# Editing a minibinder against a Myxococcales ZU5 domain-containing protein

Target, a ZU5 domain-containing protein from Myxococcales: MLNPLRSLVVAALACATLAGCDPMGEDVVGPEGGVVVSRDGRLTLDIPAGALDEAVEITIEEVEDLPEGAVGPAYEVLPAGTVFSAPVAVLYNYGAHGMELDTDGLSLVVERTDEWRPLADRHVFDDENIISASALYLSTFCVIEAG

Starting binder: MRELIYELVDESVRRFRERNAELIERVAEKYGGESLEEFIERGMKEFLEENMPSLLEMAERLSEEEFREEVARRVKLRMILIISAYGIEKEQEQ

Here is the predicted structure of the unmutated complex.
């Protein structure tokens, strides 16, 4: 028989983690757009006005399932499959992990049906160690070094 | 024209801060607000130095509305890059 106090504490912790109480890594974004940054600062979504028709709670979670050639973490952005009415900028800071990388070979990729596909409008900001691209829907994002 | 560019950049930074006040506050509270402000100040000085020649040229080619929109777009992107780089740097220090 579980102690009622122990059960209450466990429920509170579970609710906090389920609600995503980390001040970074989630936000509610409406038709006005907004910026959402992963908890570690590495992945940023820049959602323009008009890309969403209604308010959506966007959550960024680091995941363990990486594509071949990954140069850093992969991030699942929820709700997966959310479709935007305008392109969303996805920015990935490849930081210290990218210090020895050939930036010409970097690709910001999105997972679709168990495949990783490059995003459109690729651009590298060499001074900041950031690669950006455009996405039309939410899924899992990562950066790979491909030859 | 340089004075106009300074004013538009300042306006765009202020607008970004207003629209993203919660994000900036969260980052500042997590890692320390004084160093974040220094990071932003330095980054925006570099932005002006790097972009002034291009912006002066574009001001002659674009309509007033198009030019204002381009300045705002570049400032928004640079602010996002500054905040991301700051977060990464501070995460690595922990």
């Amino acid at each position: 028989m579980l102690n009622p106090l122990r059960s209450l504490v466990v429920a509170a912790l579970a609710c906090a983690t389920l609600a995503g109480c980390d001040p970074m890594g989630e936000d509610v974004v409406g038709p006005e757009g907004g910026v959402v940054v992963s908890r570690d600062g590495r992945l940023t979504l820049d959602i323009p006005a008009g890309a969403l028709d209604e308010a959506v709670e966007i959550t960024i979670e680091e995941v363990e399932d990486l594509p071949e050639g990954a140069v850093g973490p992969a991030y699942e952005v929820l709700p997966a499959g959310t479709v935007f009415s305008a392109p969303v900028a996805v920015l990935y800071n490849y930081g210290a992990h990218g210090m020895e990388l050939d930036t010409d070979g970097l690709s910001l990729v999105v997972e679709r049906t168990d495949e990783w596909r490059p995003l459109a409008d690729r651009h590298v900001f060499d001074d900041e160690n950031i690669i950006s691209a455009s996405a039309l829907y939410l899924s899992t994002f990562c950066v790979i070094e491909a030859g | 024209m340089r004075e106009l560019i300074y004013e538009l950049v300042d306006e765009s930074v202020r607008r970004f801060r207003e629209r993203n006040a919660e994000l900036i506050e969260r980052v500042a509270e997590k890692y320390g607000g004084e160093s974040l402000e220094e990071f932003i100040e330095r980054g925006m000085k570099e932005f002006l130095e790097e972009n002034m020649p291009s912006l002066l040229e574009m001001a002659e080619r674009l309509s007033e509305e198009e030019f204002r929109e381009e300045v705002a777009r570049r400032v928004k992107l640079r602010m996002i890059l500054i905040i991301s780089a700051y977060g990464i740097e501070k995460e690595q220090e922990q």

All structures and effects on binding described here were computed, not measured.

## 1. K76→N/E91→R

On the binder's third helix, K76 formed a salt bridge with target D46, and E91 lay against target D40. Predicted affinity was lower than for the starting design. No reliable pose emerged, so losing the salt bridge is only a possible cause.

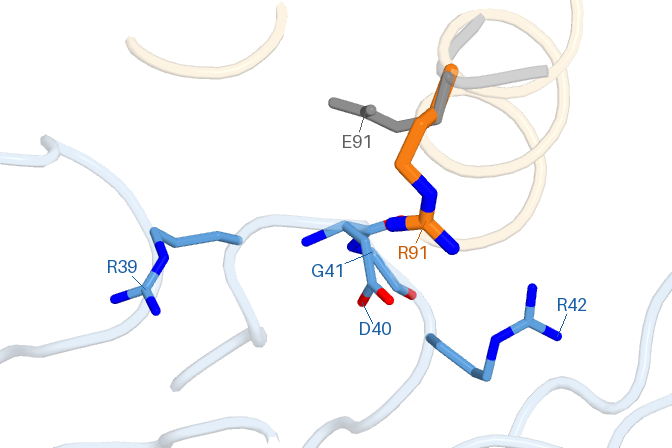
E91→R, overlaid on the earlier pose near target R39, D40 and R42, with the old side chain gray, the new one orange and target residues blue. The close-ups each come from a single predicted structure, whose polar contacts are dashed; the description keeps to bonds found in a majority of the models.

## 2. L23→F/K76→V

Binder L23, on the first helix, rested on target strand residues V35 and V37, while K76 paired with target D46. Predicted affinity fell. The binder docked differently, with F23 on target P23 and V37, and V76 only grazing D46. The bulkier ring or the missing charge could have displaced it.

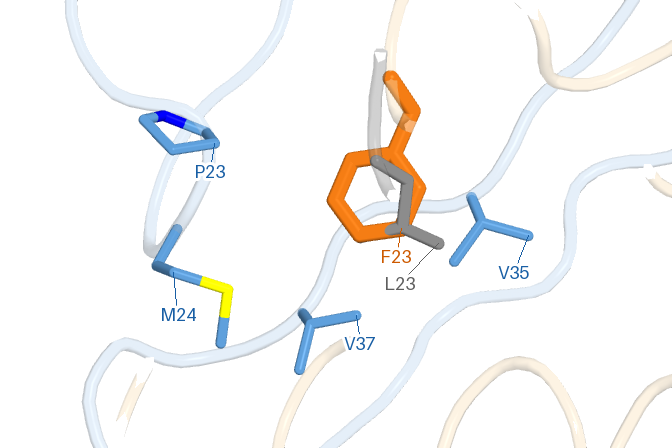
L23→F with target P23, M24, V35 and V37.

## 3. L77→M/I88→V

On the third helix, L77 contacted target F125, and I88 contacted target G41, R42 and N93. Predicted affinity was higher, making this the best design so far. Both replacements kept their partners, and binder Q92 reached target A96. Flexible methionine or compact valine may have fitted more comfortably.

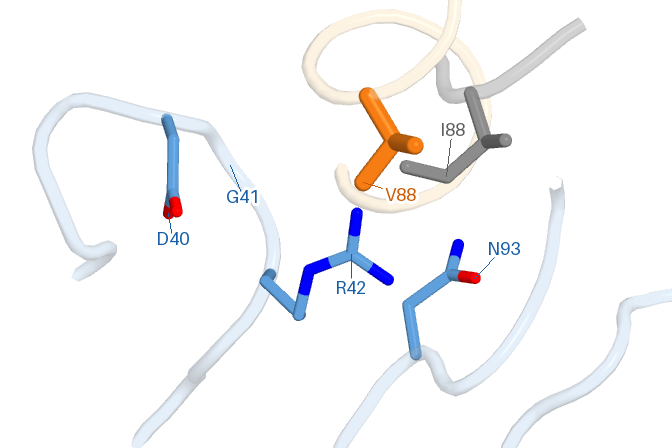
I88→V with target D40, G41, R42 and N93.

## 4. N20→W/Y31→A

The first helix's N20 and Y31 only brushed target V35 and R39, respectively. This variant had much lower predicted affinity. W20 met V35, A31 made no lasting contact, and the pose shifted. Binder R19 gained a hydrogen bond to target G33's backbone, but binder R26 lost its salt bridge to target D27, and binder K30 its bond to the R39 backbone. Those losses probably outweighed the gains.

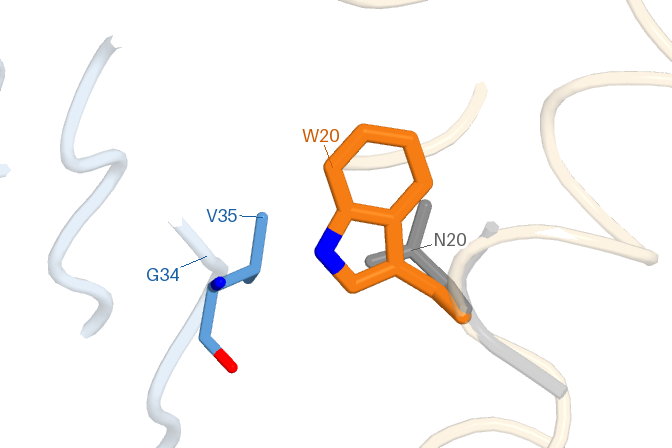
N20→W near target G34 and V35, with the old binder overlaid on the new pose.

## 5. E50→K/A85→S

Binder E50, on the second helix, sat near the similarly negative target D127, and A85, on the third, grazed target N93. Predicted affinity rose, and both edits were kept. K50 formed a salt bridge with D127, S85 lightly touched target N93, E128 and I130, and binder Q92 left target A96. Turning repulsion into attraction was the likeliest reason, though neither edit was tested alone.

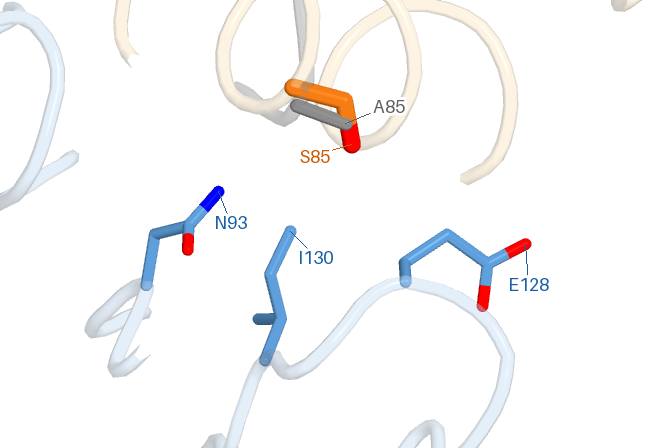
A85→S with target N93, E128 and I130.

## 6. V13→A/S84→G

Binder V13 had no consistent target contact, whereas S84 hydrogen-bonded to the backbone of target G41. Predicted affinity dropped sharply, and no pose could be trusted. Glycine lacks serine's hydroxyl and tends to loosen helices, though trimming V13 might also have weakened the fold.

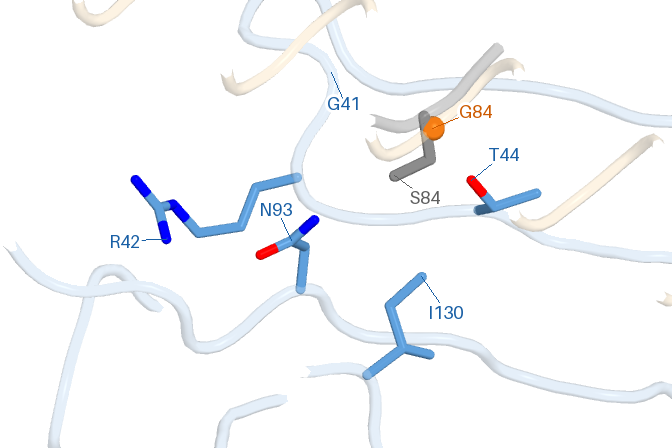
S84→G with target G41, R42, T44, N93 and I130.

## 7. Q92→I

Near the binder's C-terminus, Q92 leaned on target H97. Predicted affinity was essentially unchanged, so the edit was not kept. I92 had no stable partner, suggesting that this peripheral contact mattered little.

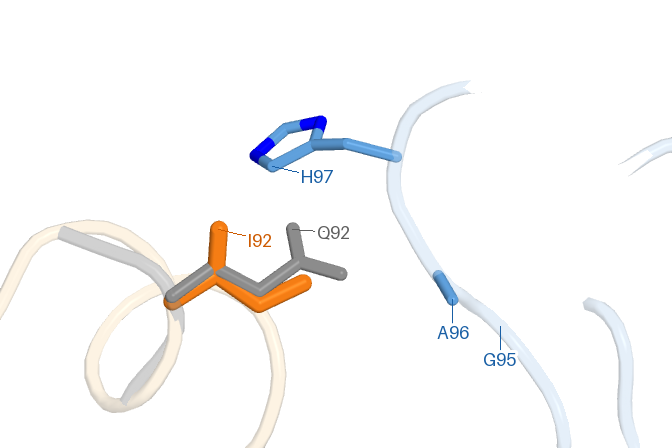
Q92→I with target G95, A96 and H97.

## 8. V88→H

Binder V88 nestled against target G41, R42 and N93. With histidine there, predicted affinity was far lower. H88 retained only N93, so its larger, polar ring probably suited the G41–R42 loop poorly.

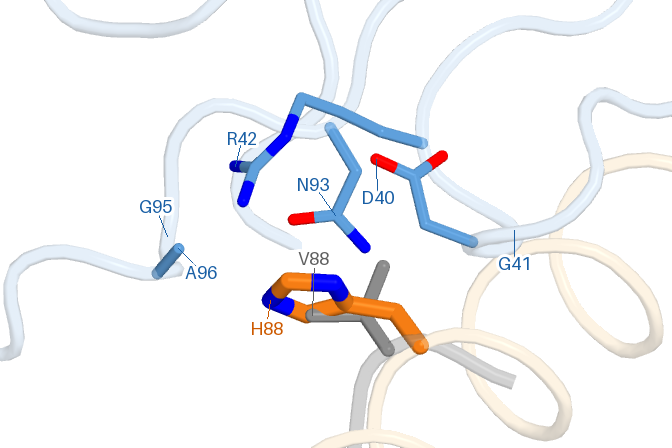
V88→H with target G41, R42, N93 and their neighbors.

## 9. K76→L/Q92→H

Binder K76 bridged to target D46, and Q92 touched target H97. A large fall in predicted affinity followed. In a different pose, L76 skimmed target V35 and D46, and H92 had no regular contact. Since Q92 had seemed dispensable, losing lysine's charge was the stronger suspect.

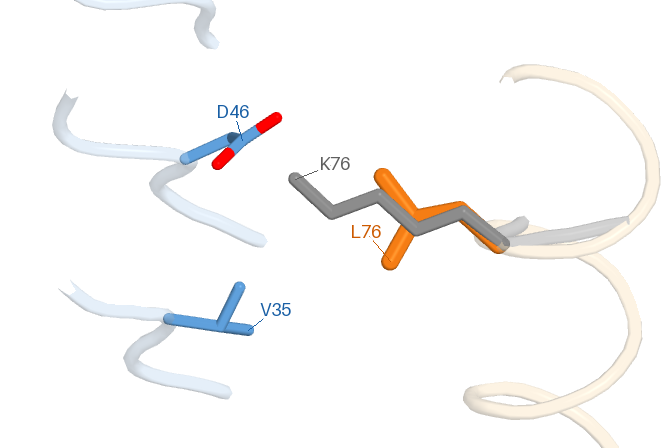
K76→L near target V35 and D46, with the old binder overlaid on the new pose.

## 10. R17→K/L23→F

Binder R17 made no sustained target contact, and L23 covered target V35 and V37. Predicted affinity came out lower. K17 stayed free and F23 kept both valines, but the pose shifted, separating binder L81 from target E128 and binder V88 from target R42. As in variant 2, the ring may have been too bulky.

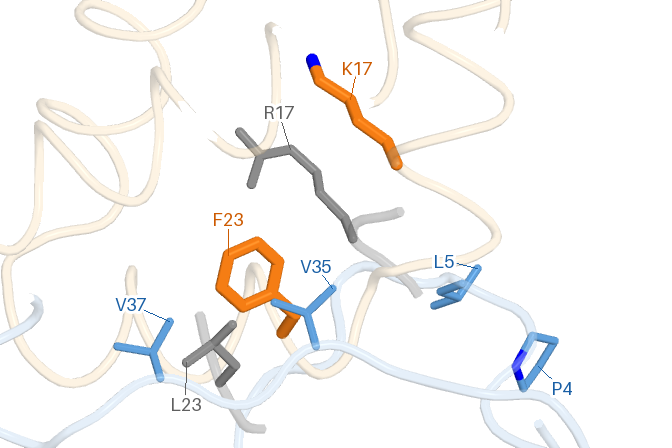
R17→K/L23→F with target P4, L5, V35 and V37.

## 11. G87→M

G87, on the binder's third helix, scarcely reached target D40. The edit gave higher predicted affinity and was carried forward. M87 packed against target M24, V37, D40 and G41, although binder R26 left target P23. The long nonpolar side chain probably filled space that glycine had left empty, and may also have steadied the helix.

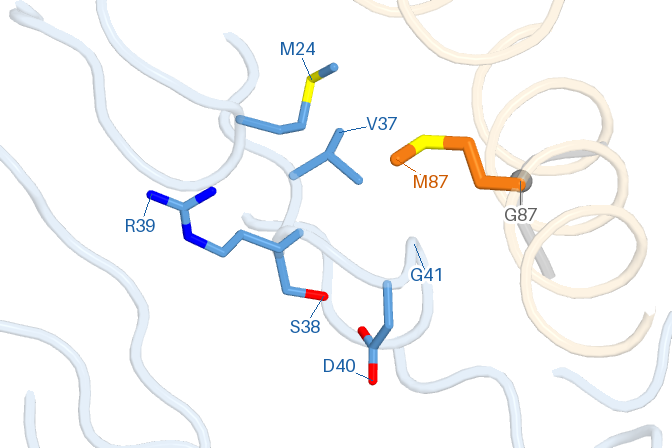
G87→M with target M24, V37, D40 and G41.

## 12. E22→S/S84→N/E91→N

Binder E22 lay near the like-charged target D27, S84 hydrogen-bonded to target N93 and the G41 backbone, and E91 rested on target D40. Predicted affinity declined. S22 made no lasting contact. N84 added bonds to target T44 and the R42 backbone and touched target I130, while N91 bonded to the D40 backbone. However, binder M77, I80 and M87 lost target L91, T44 and D40, respectively. The extra hydrogen bonds may have cost too much packing.

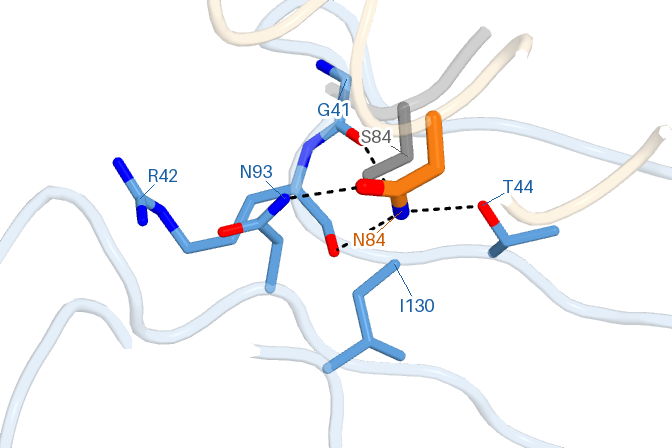
S84→N with target G41, R42, T44, N93 and I130.

## 13. R78→Y/V88→Y

On the third helix, R78 formed a salt bridge with target E128, and V88 contacted target G41, R42 and N93. The variant's predicted affinity was lower. Y78 hydrogen-bonded to and lay against E128. Y88 traded G41 for target G95, and binder M87 lost target D40. A ring at 88 may again have fitted poorly, though the lost charge could have contributed.

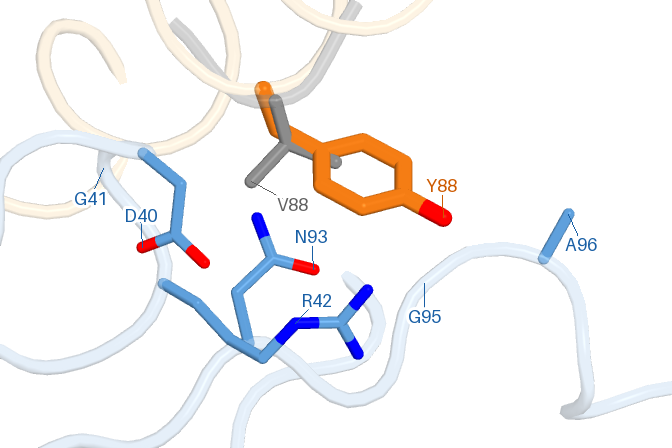
V88→Y with target G41, R42, N93 and G95.

## 14. R78→Q/L81→A/Y86→F

Binder R78 paired with target E128, L81 lay on target F125, E128 and I130, and neighboring Y86 had no consistent target partner. Predicted affinity increased, and this became the best design so far. Q78 hydrogen-bonded to and packed against E128, A81 kept only E128, and F86 remained unengaged. Binder M77 and I80 both lost target L91. These contacts do not explain the gain, and no single edit can be credited.

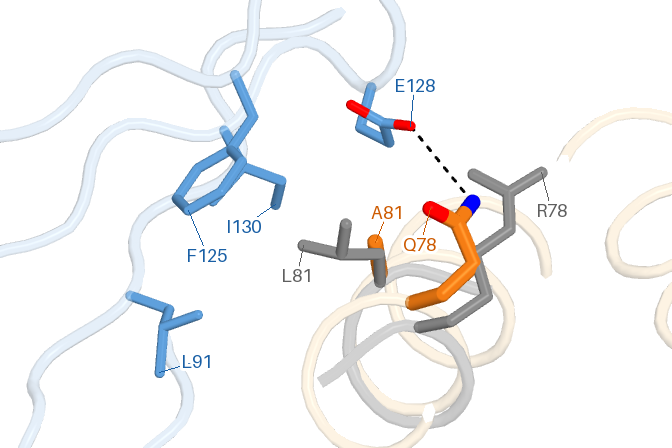
R78→Q/L81→A with target L91, F125, E128 and I130.

## 15. N20→F/I80→V/S84→T

Binder N20 touched target V35, I80 rested on target T44 and D46, and S84 bonded to target N93 and the G41 backbone. Predicted affinity was much lower. F20 kept V35 and binder M77 regained target L91, but V80 hardly reached T44, and T84 bonded only to N93. Thinner packing and the missing backbone bond were plausible causes.

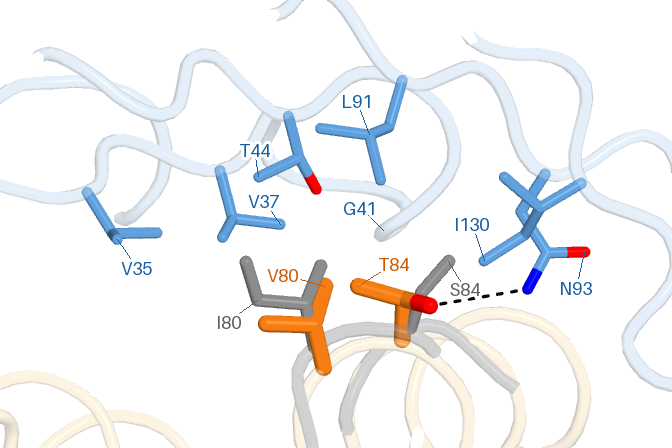
I80→V/S84→T with target V35, G41, T44 and N93.

## 16. M77→L/I80→F

Binder M77 sat on target F125, and I80 on target T44 and D46. Predicted affinity went down. L77 kept F125, while F80 added target V35, which binder N20 lost. The ring may have crowded the strand surface, or the return to leucine may have undone part of variant 3's gain.

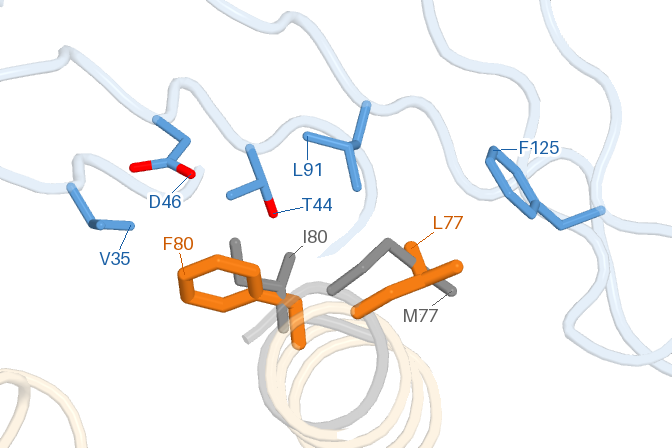
M77→L/I80→F with target V35, T44, D46 and F125.

## 17. R26→I/V88→H

Binder R26 touched target M24, bonded to target E26's backbone and formed a salt bridge with target D27. Binder V88 contacted target R42 and N93. The result was far lower predicted affinity. I26 reached only target P23, and H88 only N93. Binder N20 left target V35, and binder K30 lost its bond to target R39. Binder M77 gained target A89 and L91, while charge repulsion eased at target D27 but appeared at target D127. V88→H had been costly alone, so the share due to R26→I was unclear.

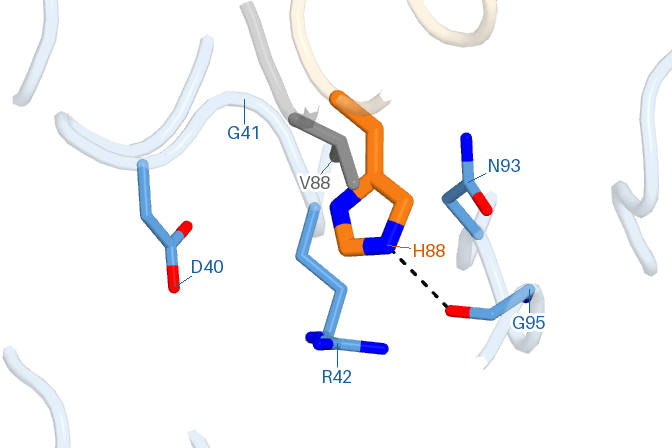
V88→H with target D40, G41, R42, N93 and G95.

## What this target wants

Variant 14 was the best overall, with a confidently modelled interface and far higher predicted affinity than the start. It carried E50→K/L77→M/R78→Q/L81→A/A85→S/Y86→F/G87→M/I88→V.

Final binder: MRELIYELVDESVRRFRERNAELIERVAEKYGGESLEEFIERGMKEFLEKNMPSLLEMAERLSEEEFREEVARRVKMQMIAIISSFMVEKEQEQ

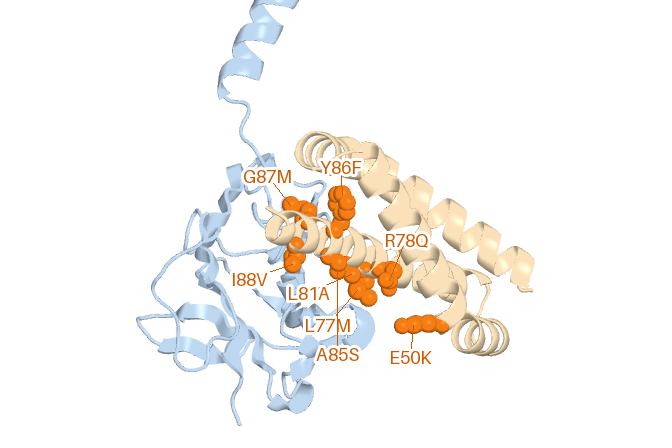
The final complex, with the target pale blue, the binder pale orange and side chains that differ from the start as orange spheres.

The predictions favor an interface carried by the binder's third helix and supported by its first. The clearest preferences, from single edits, are methionine over glycine at binder 87, reaching target M24 and V37, and compact valine over histidine at 88, beside target R42 and N93.

Combined edits suggest keeping moderately sized nonpolar side chains at binder 23, 77 and 80, against target V37, F125 and T44, respectively. They also favor a small serine at 84, bonding to target N93 and the G41 backbone. Positive binder residues suit the target's acids: K76 with D46, K50 with D127 and R26 with D27. At target E128, however, neutral binder Q78 sufficed.

The predictions argue against rings at binder 20, 23, 80 and 88, against removing the charge at 76 and against replacing S84, although most of these edits were tried only alongside others.